Side-chain changes in a minibinder against UPF0102 protein GX474_08500

The starting design is a 68-residue minibinder whose two helices lie against strands, loops and a helix of the bacterial UPF0102 protein GX474_08500.

Target sequence: MPTFVHREESMEGKKRDTLKTGRRGEELAVNYLKSKGFQIFHTNWRAGHKELDIVAGKDGTIHFIEVRSRSRGSIVSPEQTVDRSKQRMVMAAARIYMARYNIRAEARFDVMALVFGPEGTEGSDYELKYIPDAFTLLL

Starting design: SERERLEAELERLRDRLSKLQEKISEAAAEAGKDPNNLTPEQEAAFAAYFKEFFSISRQIGRVRRALQ

Modelled complex:
């Protein structure tokens, strides 16, 4: 049963997504994907201004996985605009990637959402939610 | 038996995929240092690796369905 988790990143402290936090989120996402049988092709792939967090393949399909992370307890406005601009940028980057490497496989756009516990929380845990085919759900 | 033949084929396909994964990982690490300056040889290598990856992946799917 799919659960819609409406996660919106706080606009407060837009620079608080440090390399440390982003790197940990990407490492966890890669480990999860590998455990599910994905072949990881690239992480943090760039061509000019285009960026792709994780590019992976499984079962004849290429996957472009966007990694989003935040601290638990962040204030999330339910009125935040859905980030269609980011989706279009990722899809454009994916087209460049596929053209560069002559890939004709079916493409999917997924989201990996991570929520990290606050400092001092026992277990120092995280929640990971893999949302396959996430971009098609916005239209 | 046909089941034994299909299981052996699945094992061979998985081994090929694993070896290909190593080549892709090595090529990706090299490209990651300089992704905006790929040579035509590097681009062709990635294209060949991806073509083989998706071909093997589809074959694995076909064999798995036949084993059901």
């Amino acid at each position: 049963m799919p659960t819609f988790v409406h996660r919106e990143e706080s606009m407060e402290g837009k620079k608080r997504d440090t390399l440390k936090t982003g790197r940990r989120g990407e490492e966890l996402a890669v480990n999860y994907l590998k455990s599910k049988g994905f072949q990881i092709f690239h992480t943090n792939w760039r061509a000019g201004h285009k960026e792709l967090d994780i590019v992976a393949g499984k079962d004849g399909t290429i996957h472009f996985i966007e990694v989003r992370s935040r601290s638990r307890g962040s204030i999330v406005s339910p009125e935040q605009t859905v980030d269609r601009s980011k989706q279009r940028m990722v899809m454009a980057a994916a087209r460049i990637y596929m053209a560069r490497y002559n890939i004709r496989a079916e493409a999917r756009f997924d989201v990996m959402a991570l929520v990290f516990g606050p400092e001092g929380t026992e277990g120092s845990d995280y929640e990971l939610k893999y949302i396959p085919d996430a971009f098609t759900l916005l239209l | 038996s046909e089941r034994e033949r299909l299981e052996a084929e699945l094992e061979r396909l998985r081994d090929r995929l694993s070896k290909l994964q190593e080549k892709i990982s090595e090529a990706a690490a090299e490209a990651g240092k300089d992704p905006n300056n790929l040579t035509p040889e590097q681009e062709a290598a990635f294209a060949a690796y991806f073509k083989e990856f998706f071909s093997i992946s589809r074959q694995i799917g076909r064999v798995r369905r036949a084993l059901q």

The binder's second helix makes most of the contacts. Its Glu43 meets target Arg100, while its Phe46, Ala47 and Phe50 gather around target Tyr101. Further along, its Phe53 and Phe54 rest on target Phe41, and its Ser57 hydrogen-bonds to a target loop. From the first helix, Gln21 and Ile24 reach target Gln39 and Phe41, respectively.

All structures and binding effects here are computed, and none has been checked by experiment. Each variant is compared with the reference, the best design so far, and its changes carry forward only if it becomes the new reference.

1. Aspartate in place of Glu43, with methionine in place of Phe46, is predicted to be beneficial and becomes the reference. The shorter acid leaves target Arg100 and hydrogen-bonds to target Tyr101. Methionine keeps contact with that tyrosine but not with target His42. The new bond may outweigh the losses, which include binder Gln21's bond to target Gln39, though neither change is tested alone.

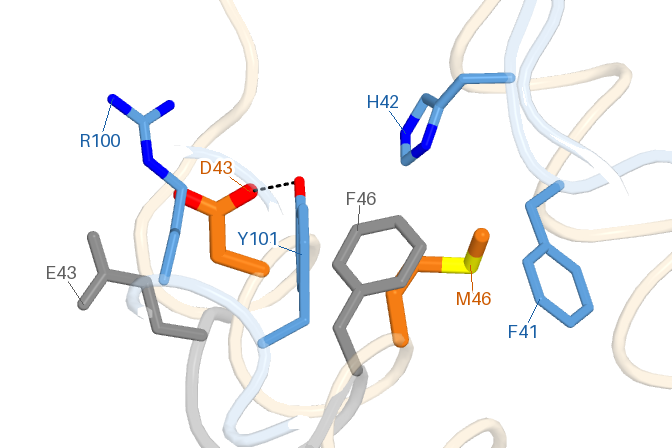
Aspartate in place of Glu43 and methionine in place of Phe46 near target His42, Arg100 and Tyr101, with old side chains gray, new ones orange and target residues blue. Dashes in these pictures mark polar contacts in a single prediction; the discussion ignores those that don't recur across predictions.

2. Methionine in place of Asp43, with aspartate in place of Ser57, is disfavored by the calculation. Position 43 loses its hydrogen bond to target Tyr101. The new aspartate bonds to the backbone of target Asp59 and Gly60, but brings its negative charge close to that of Asp59. Either the lost bond or the repulsion could be responsible.

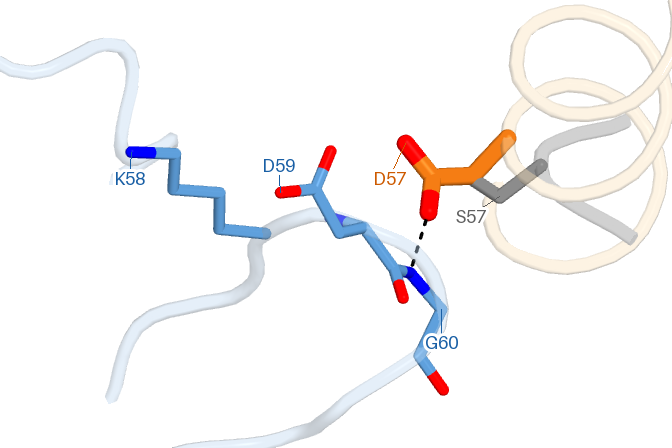
Aspartate in place of Ser57, beside target Lys58, Asp59 and Gly60.

3. Histidine in place of Met46, with methionine in place of Phe54, is predicted to be neutral, so the reference stands. Histidine adds contact with target His42. Binder Phe54 fits among target Phe41, Gly60, Thr61, Ile62, Ile103 and Ala105, whereas methionine reaches only Gly60 and Ala105. New hydrogen bonds from the binder's first helix may offset the thinner packing.

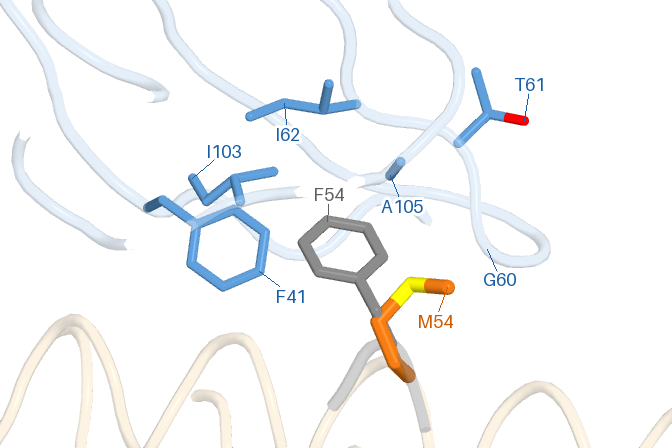
Methionine in place of Phe54, with target Phe41, Gly60, Ile62, Ile103 and Ala105.

4. Aspartate in place of Phe50, with lysine in place of Phe54, is predicted to be severely damaging. The two rings cover a largely nonpolar target surface that includes Phe41, Ile62, Tyr97 and Ile103. The variant cannot be placed reliably, plausibly because burying charges there would strip them of water without offering a partner.

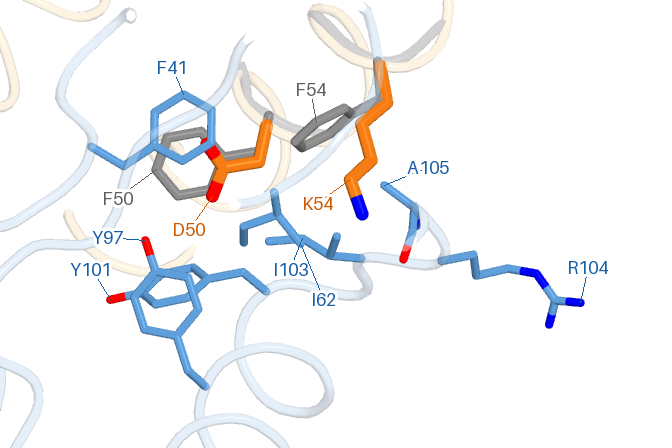
Aspartate in place of Phe50 and lysine in place of Phe54, overlaid on the reference pose near target Phe41, Tyr97 and Ile103.

5. Leucine in place of Phe50, again with lysine in place of Phe54, is strongly disfavored by the calculation. No dependable binding arrangement emerges. Keeping position 50 hydrophobic does not rescue the design, which casts suspicion on the shared lysine without isolating it.

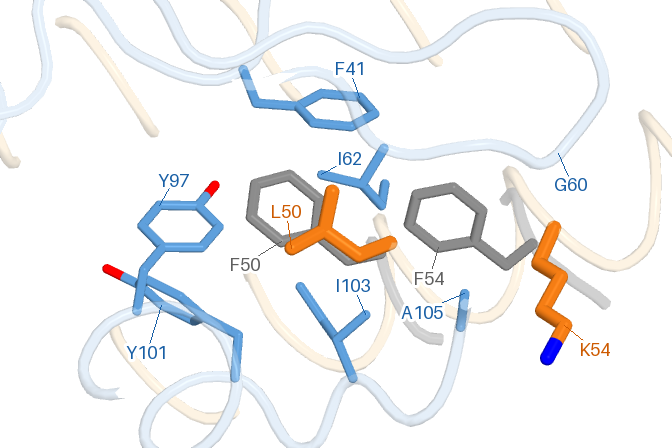
Leucine in place of Phe50 and lysine in place of Phe54, with target Phe41, Ile62, Tyr101 and Ile103.

6. Threonine in place of Met46, with glutamine in place of Phe53, is predicted to be highly deleterious. In the reference, the methionine leans on target Tyr101 and the ring lies across target Gln39, Phe41 and Gly57. The variant's position is uncertain, but both replacements are smaller and more polar, so lost hydrophobic packing is a reasonable explanation.

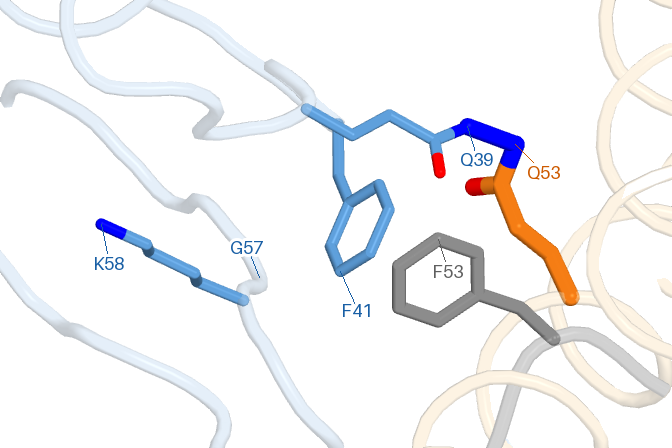
Glutamine in place of Phe53, near target Gln39, Phe41 and Gly57.

7. Phenylalanine in place of Ala47 is predicted to be very damaging. Alanine sits against target Tyr101, and the ring keeps that contact while extending to target Asn102. The contacts alone do not explain the penalty. Perhaps a methyl group lets the helix approach more closely than a bulky ring can.

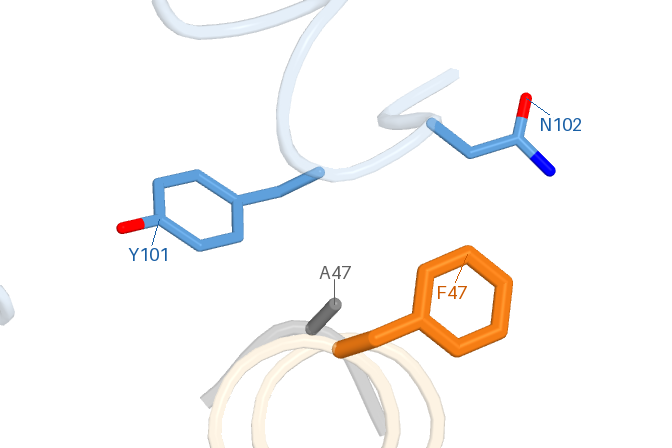
Phenylalanine in place of Ala47, beside target Tyr101 and Asn102.

8. Lysine in place of Gly32, with tyrosine in place of Phe50, is favored by the calculation and becomes the reference. Tyrosine retains most of the old ring's packing and adds hydrogen bonds to target His42, Tyr97 and the backbone of Phe41. Lysine only grazes target Thr43, where glycine has no steady contact. The new bonds are a plausible source of the gain, although lysine also suits a helix better than glycine does.

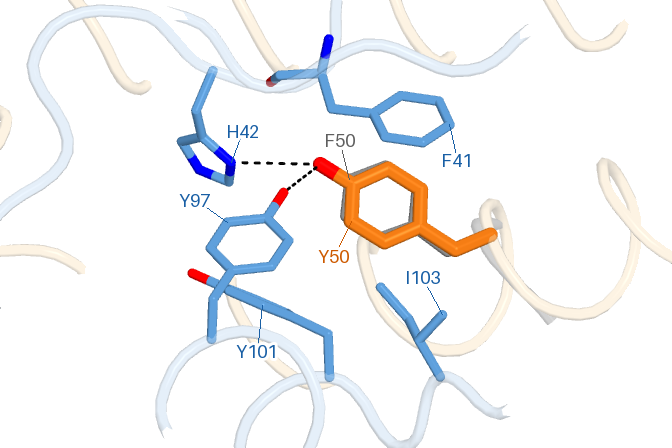
Tyrosine in place of Phe50, among target Phe41, His42, Tyr97, Tyr101 and Ile103.

9. Methionine in place of both Ala28 and Tyr50 is predicted to be tolerated, with no gain to carry forward. Position 50 keeps its packing partners but gives up its hydrogen bonds, while position 28 goes from brushing target Ile40 and Phe41 to resting firmly on them. The effects may cancel, or the tyrosine's bonds may be worth little.

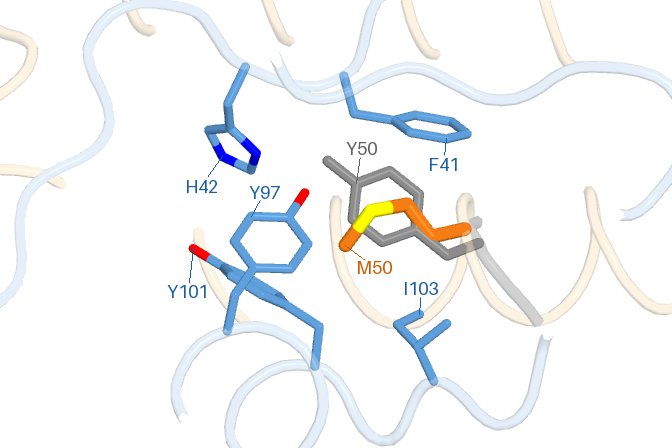
Methionine in place of Tyr50, with target Phe41, His42, Tyr97, Tyr101 and Ile103.

10. Serine in place of Tyr50 is predicted to be advantageous and becomes the reference. Of the tyrosine's target partners, serine keeps only Ile103, and binder Asp43 loses a salt bridge to target Arg100. However, binder Met46 now reaches target Phe41 and His42, and binder Pro35 meets target Asn44. Removing the ring may let neighboring parts of the binder settle more closely.

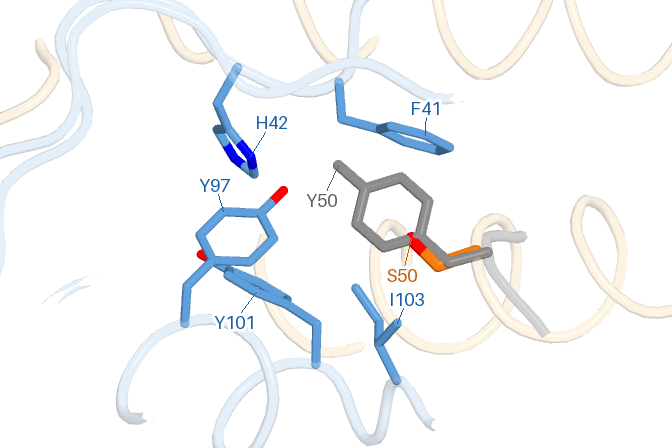
Serine in place of Tyr50, with target Phe41, His42, Tyr97 and Ile103.

11. Serine in place of Phe54 is predicted to be severely deleterious. Without the ring between target Phe41, Ile62, Ile103 and Ala105, the model finds no convincing placement for the binder. This single change shows that position 54 matters in itself, probably because a small polar group leaves that hydrophobic pocket unfilled.

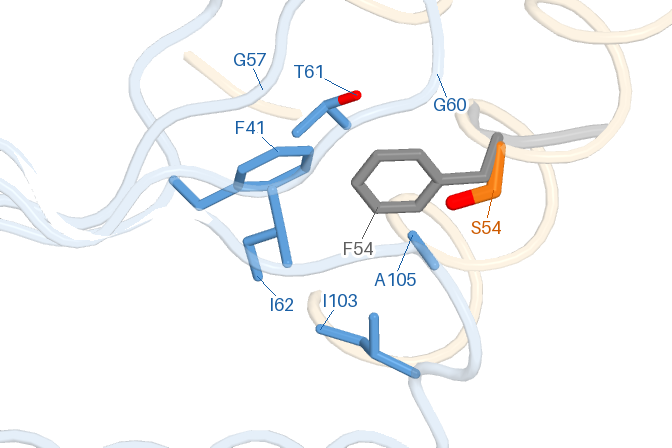
Serine in place of Phe54, overlaid on the reference pose near target Phe41, Ile62, Ile103 and Ala105.

12. Leucine in place of Ala47, with asparagine in place of Phe54, is heavily disfavored by the calculation. Leucine still touches target Tyr101, but the binder shifts, and asparagine trades most of the ring's packing for hydrogen bonds to the backbone of target Asn102 and Arg104. Salt bridges appear elsewhere, while binder Gln21 and Ser25 lose their bonds to target Gln39. The new polar contacts apparently cannot replace the original fit.

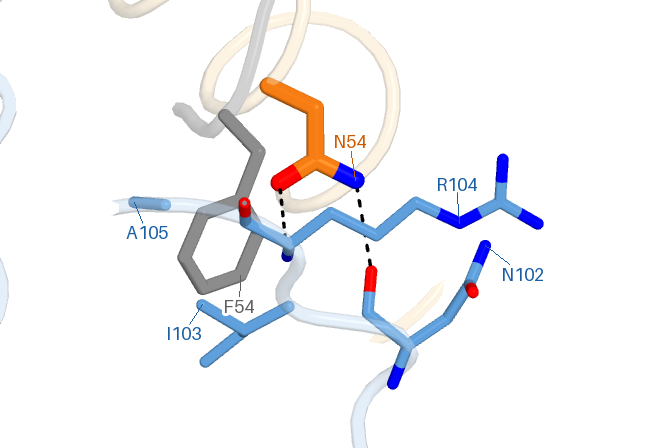
Asparagine in place of Phe54 near target Asn102, Ile103 and Arg104, with the reference binder overlaid on the new pose.

13. Asparagine in place of Ser25, with methionine in place of Phe53, is predicted to be highly damaging. Both original residues engage target Gln39, the serine through a hydrogen bond and the ring through packing. The variant has no trustworthy modeled position, so disruption around that glutamine is only an inference, and either change could be responsible.

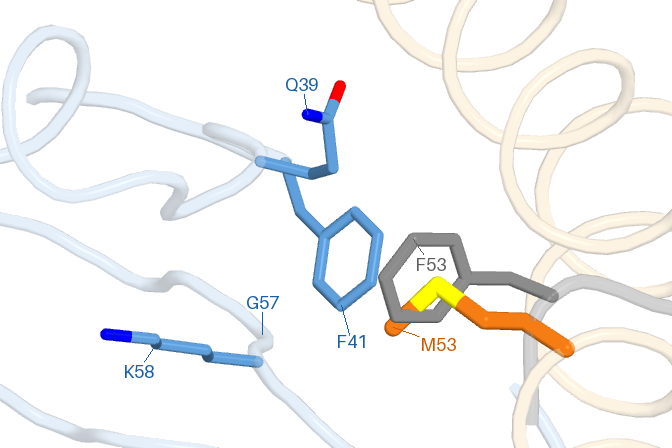
Methionine in place of Phe53, near target Gln39, Phe41 and Gly57.

14. Phenylalanine in place of Asp43 is predicted to be deleterious. The ring lies against target Arg100 and Tyr101 but cannot reproduce aspartate's hydrogen bond to the tyrosine, and binder Pro35 parts from target Asn44. Together with the methionine in variant 2, this suggests that a polar partner for target Tyr101 is worth more here than nonpolar bulk.

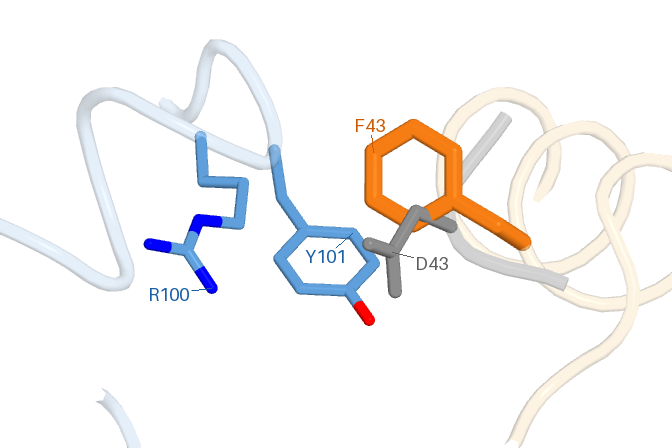
Phenylalanine in place of Asp43, beside target Arg100 and Tyr101.

15. Isoleucine in place of Gln21, with methionine in place of Leu38, is strongly disfavored by the calculation. Isoleucine still touches target Gln39 but cannot hydrogen-bond to it. In the binder's loop, leucine skims target His42, Trp45 and Tyr101, whereas methionine skims only His42, and binder Pro35 loses contact with target Asn44. The missing bond and a looser loop may both contribute.

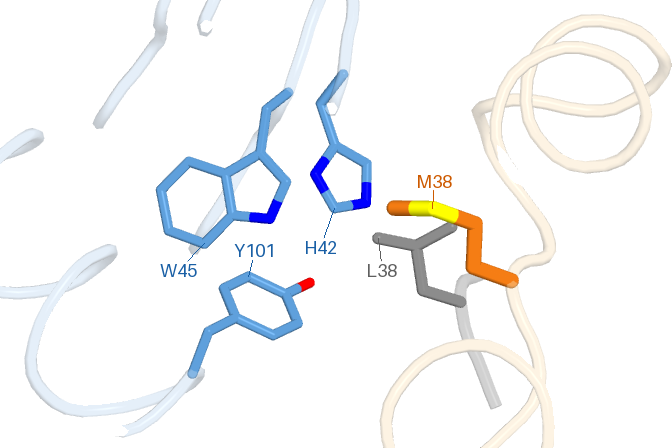
Methionine in place of Leu38, with target His42, Trp45 and Tyr101.

16. Tryptophan in place of Phe54, with asparagine in place of Arg64, is predicted to be damaging. Tryptophan keeps all of phenylalanine's partners and adds target Gly57, but binder Ser50 loses touch with target Ile103. Position 64 makes no lasting contact in either form. The larger ring may crowd the pocket, though asparagine could also weaken the helix.

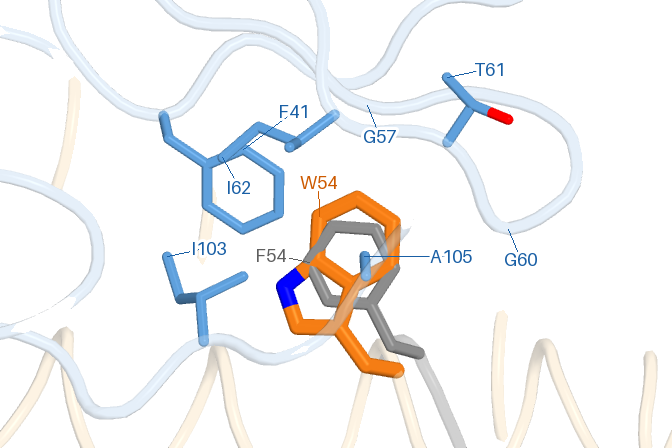
Tryptophan in place of Phe54, among target Phe41, Gly57, Ile62, Ile103 and Ala105.

17. Phenylalanine in place of Ser50, with glutamine in place of Phe53, is predicted to be very deleterious. The original residues meet target Ile103 and the surface around target Phe41, respectively, and the variant's contacts cannot be assigned with confidence. Since earlier references accommodate phenylalanine at position 50, losing the ring at 53 is the likelier cause.

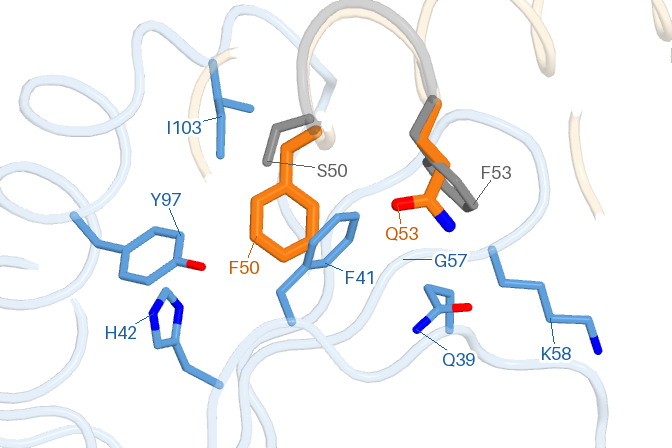
Phenylalanine in place of Ser50 and glutamine in place of Phe53, overlaid on the reference pose near target Gln39, Phe41 and Ile103.

The best design overall is variant 10, which differs from the start by carrying Lys32, Asp43, Met46 and Ser50. The calculation strongly favors it over the starting design and models its interface with confidence.

Final design: SERERLEAELERLRDRLSKLQEKISEAAAEAKKDPNNLTPEQDAAMAAYSKEFFSISRQIGRVRRALQ

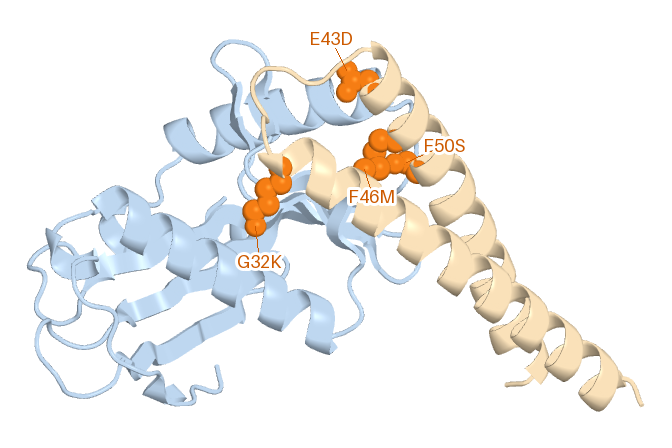
The final complex, with the target pale blue, the binder pale orange and the side chains that differ from the start as orange spheres.

Against this target, the predictions favor a hydrophobic center built on binder Phe53 and Phe54, covering target Phe41 and the pocket lined by Ile62, Ile103 and Ala105. Phenylalanine is the best-supported choice at position 54: a variant with methionine is tolerated, one with tryptophan is disfavored, and all those with polar or charged residues fare far worse. Position 53 also appears to need its ring, although it is never changed alone.

Beside this center, the predictions favor small side chains, alanine at binder position 47 and serine at 50, with Met46 spanning target Phe41, His42 and Tyr101. Position 50 also accepts larger residues, whereas bulk at 47 is best avoided. At the edges, they favor hydrogen-bonding groups: binder Asp43 for target Tyr101 and, on the evidence of paired changes, binder Gln21 and Ser25 for target Gln39. They argue against replacing these bonds with nonpolar contact and, more tentatively, against placing an acid beside target Asp59.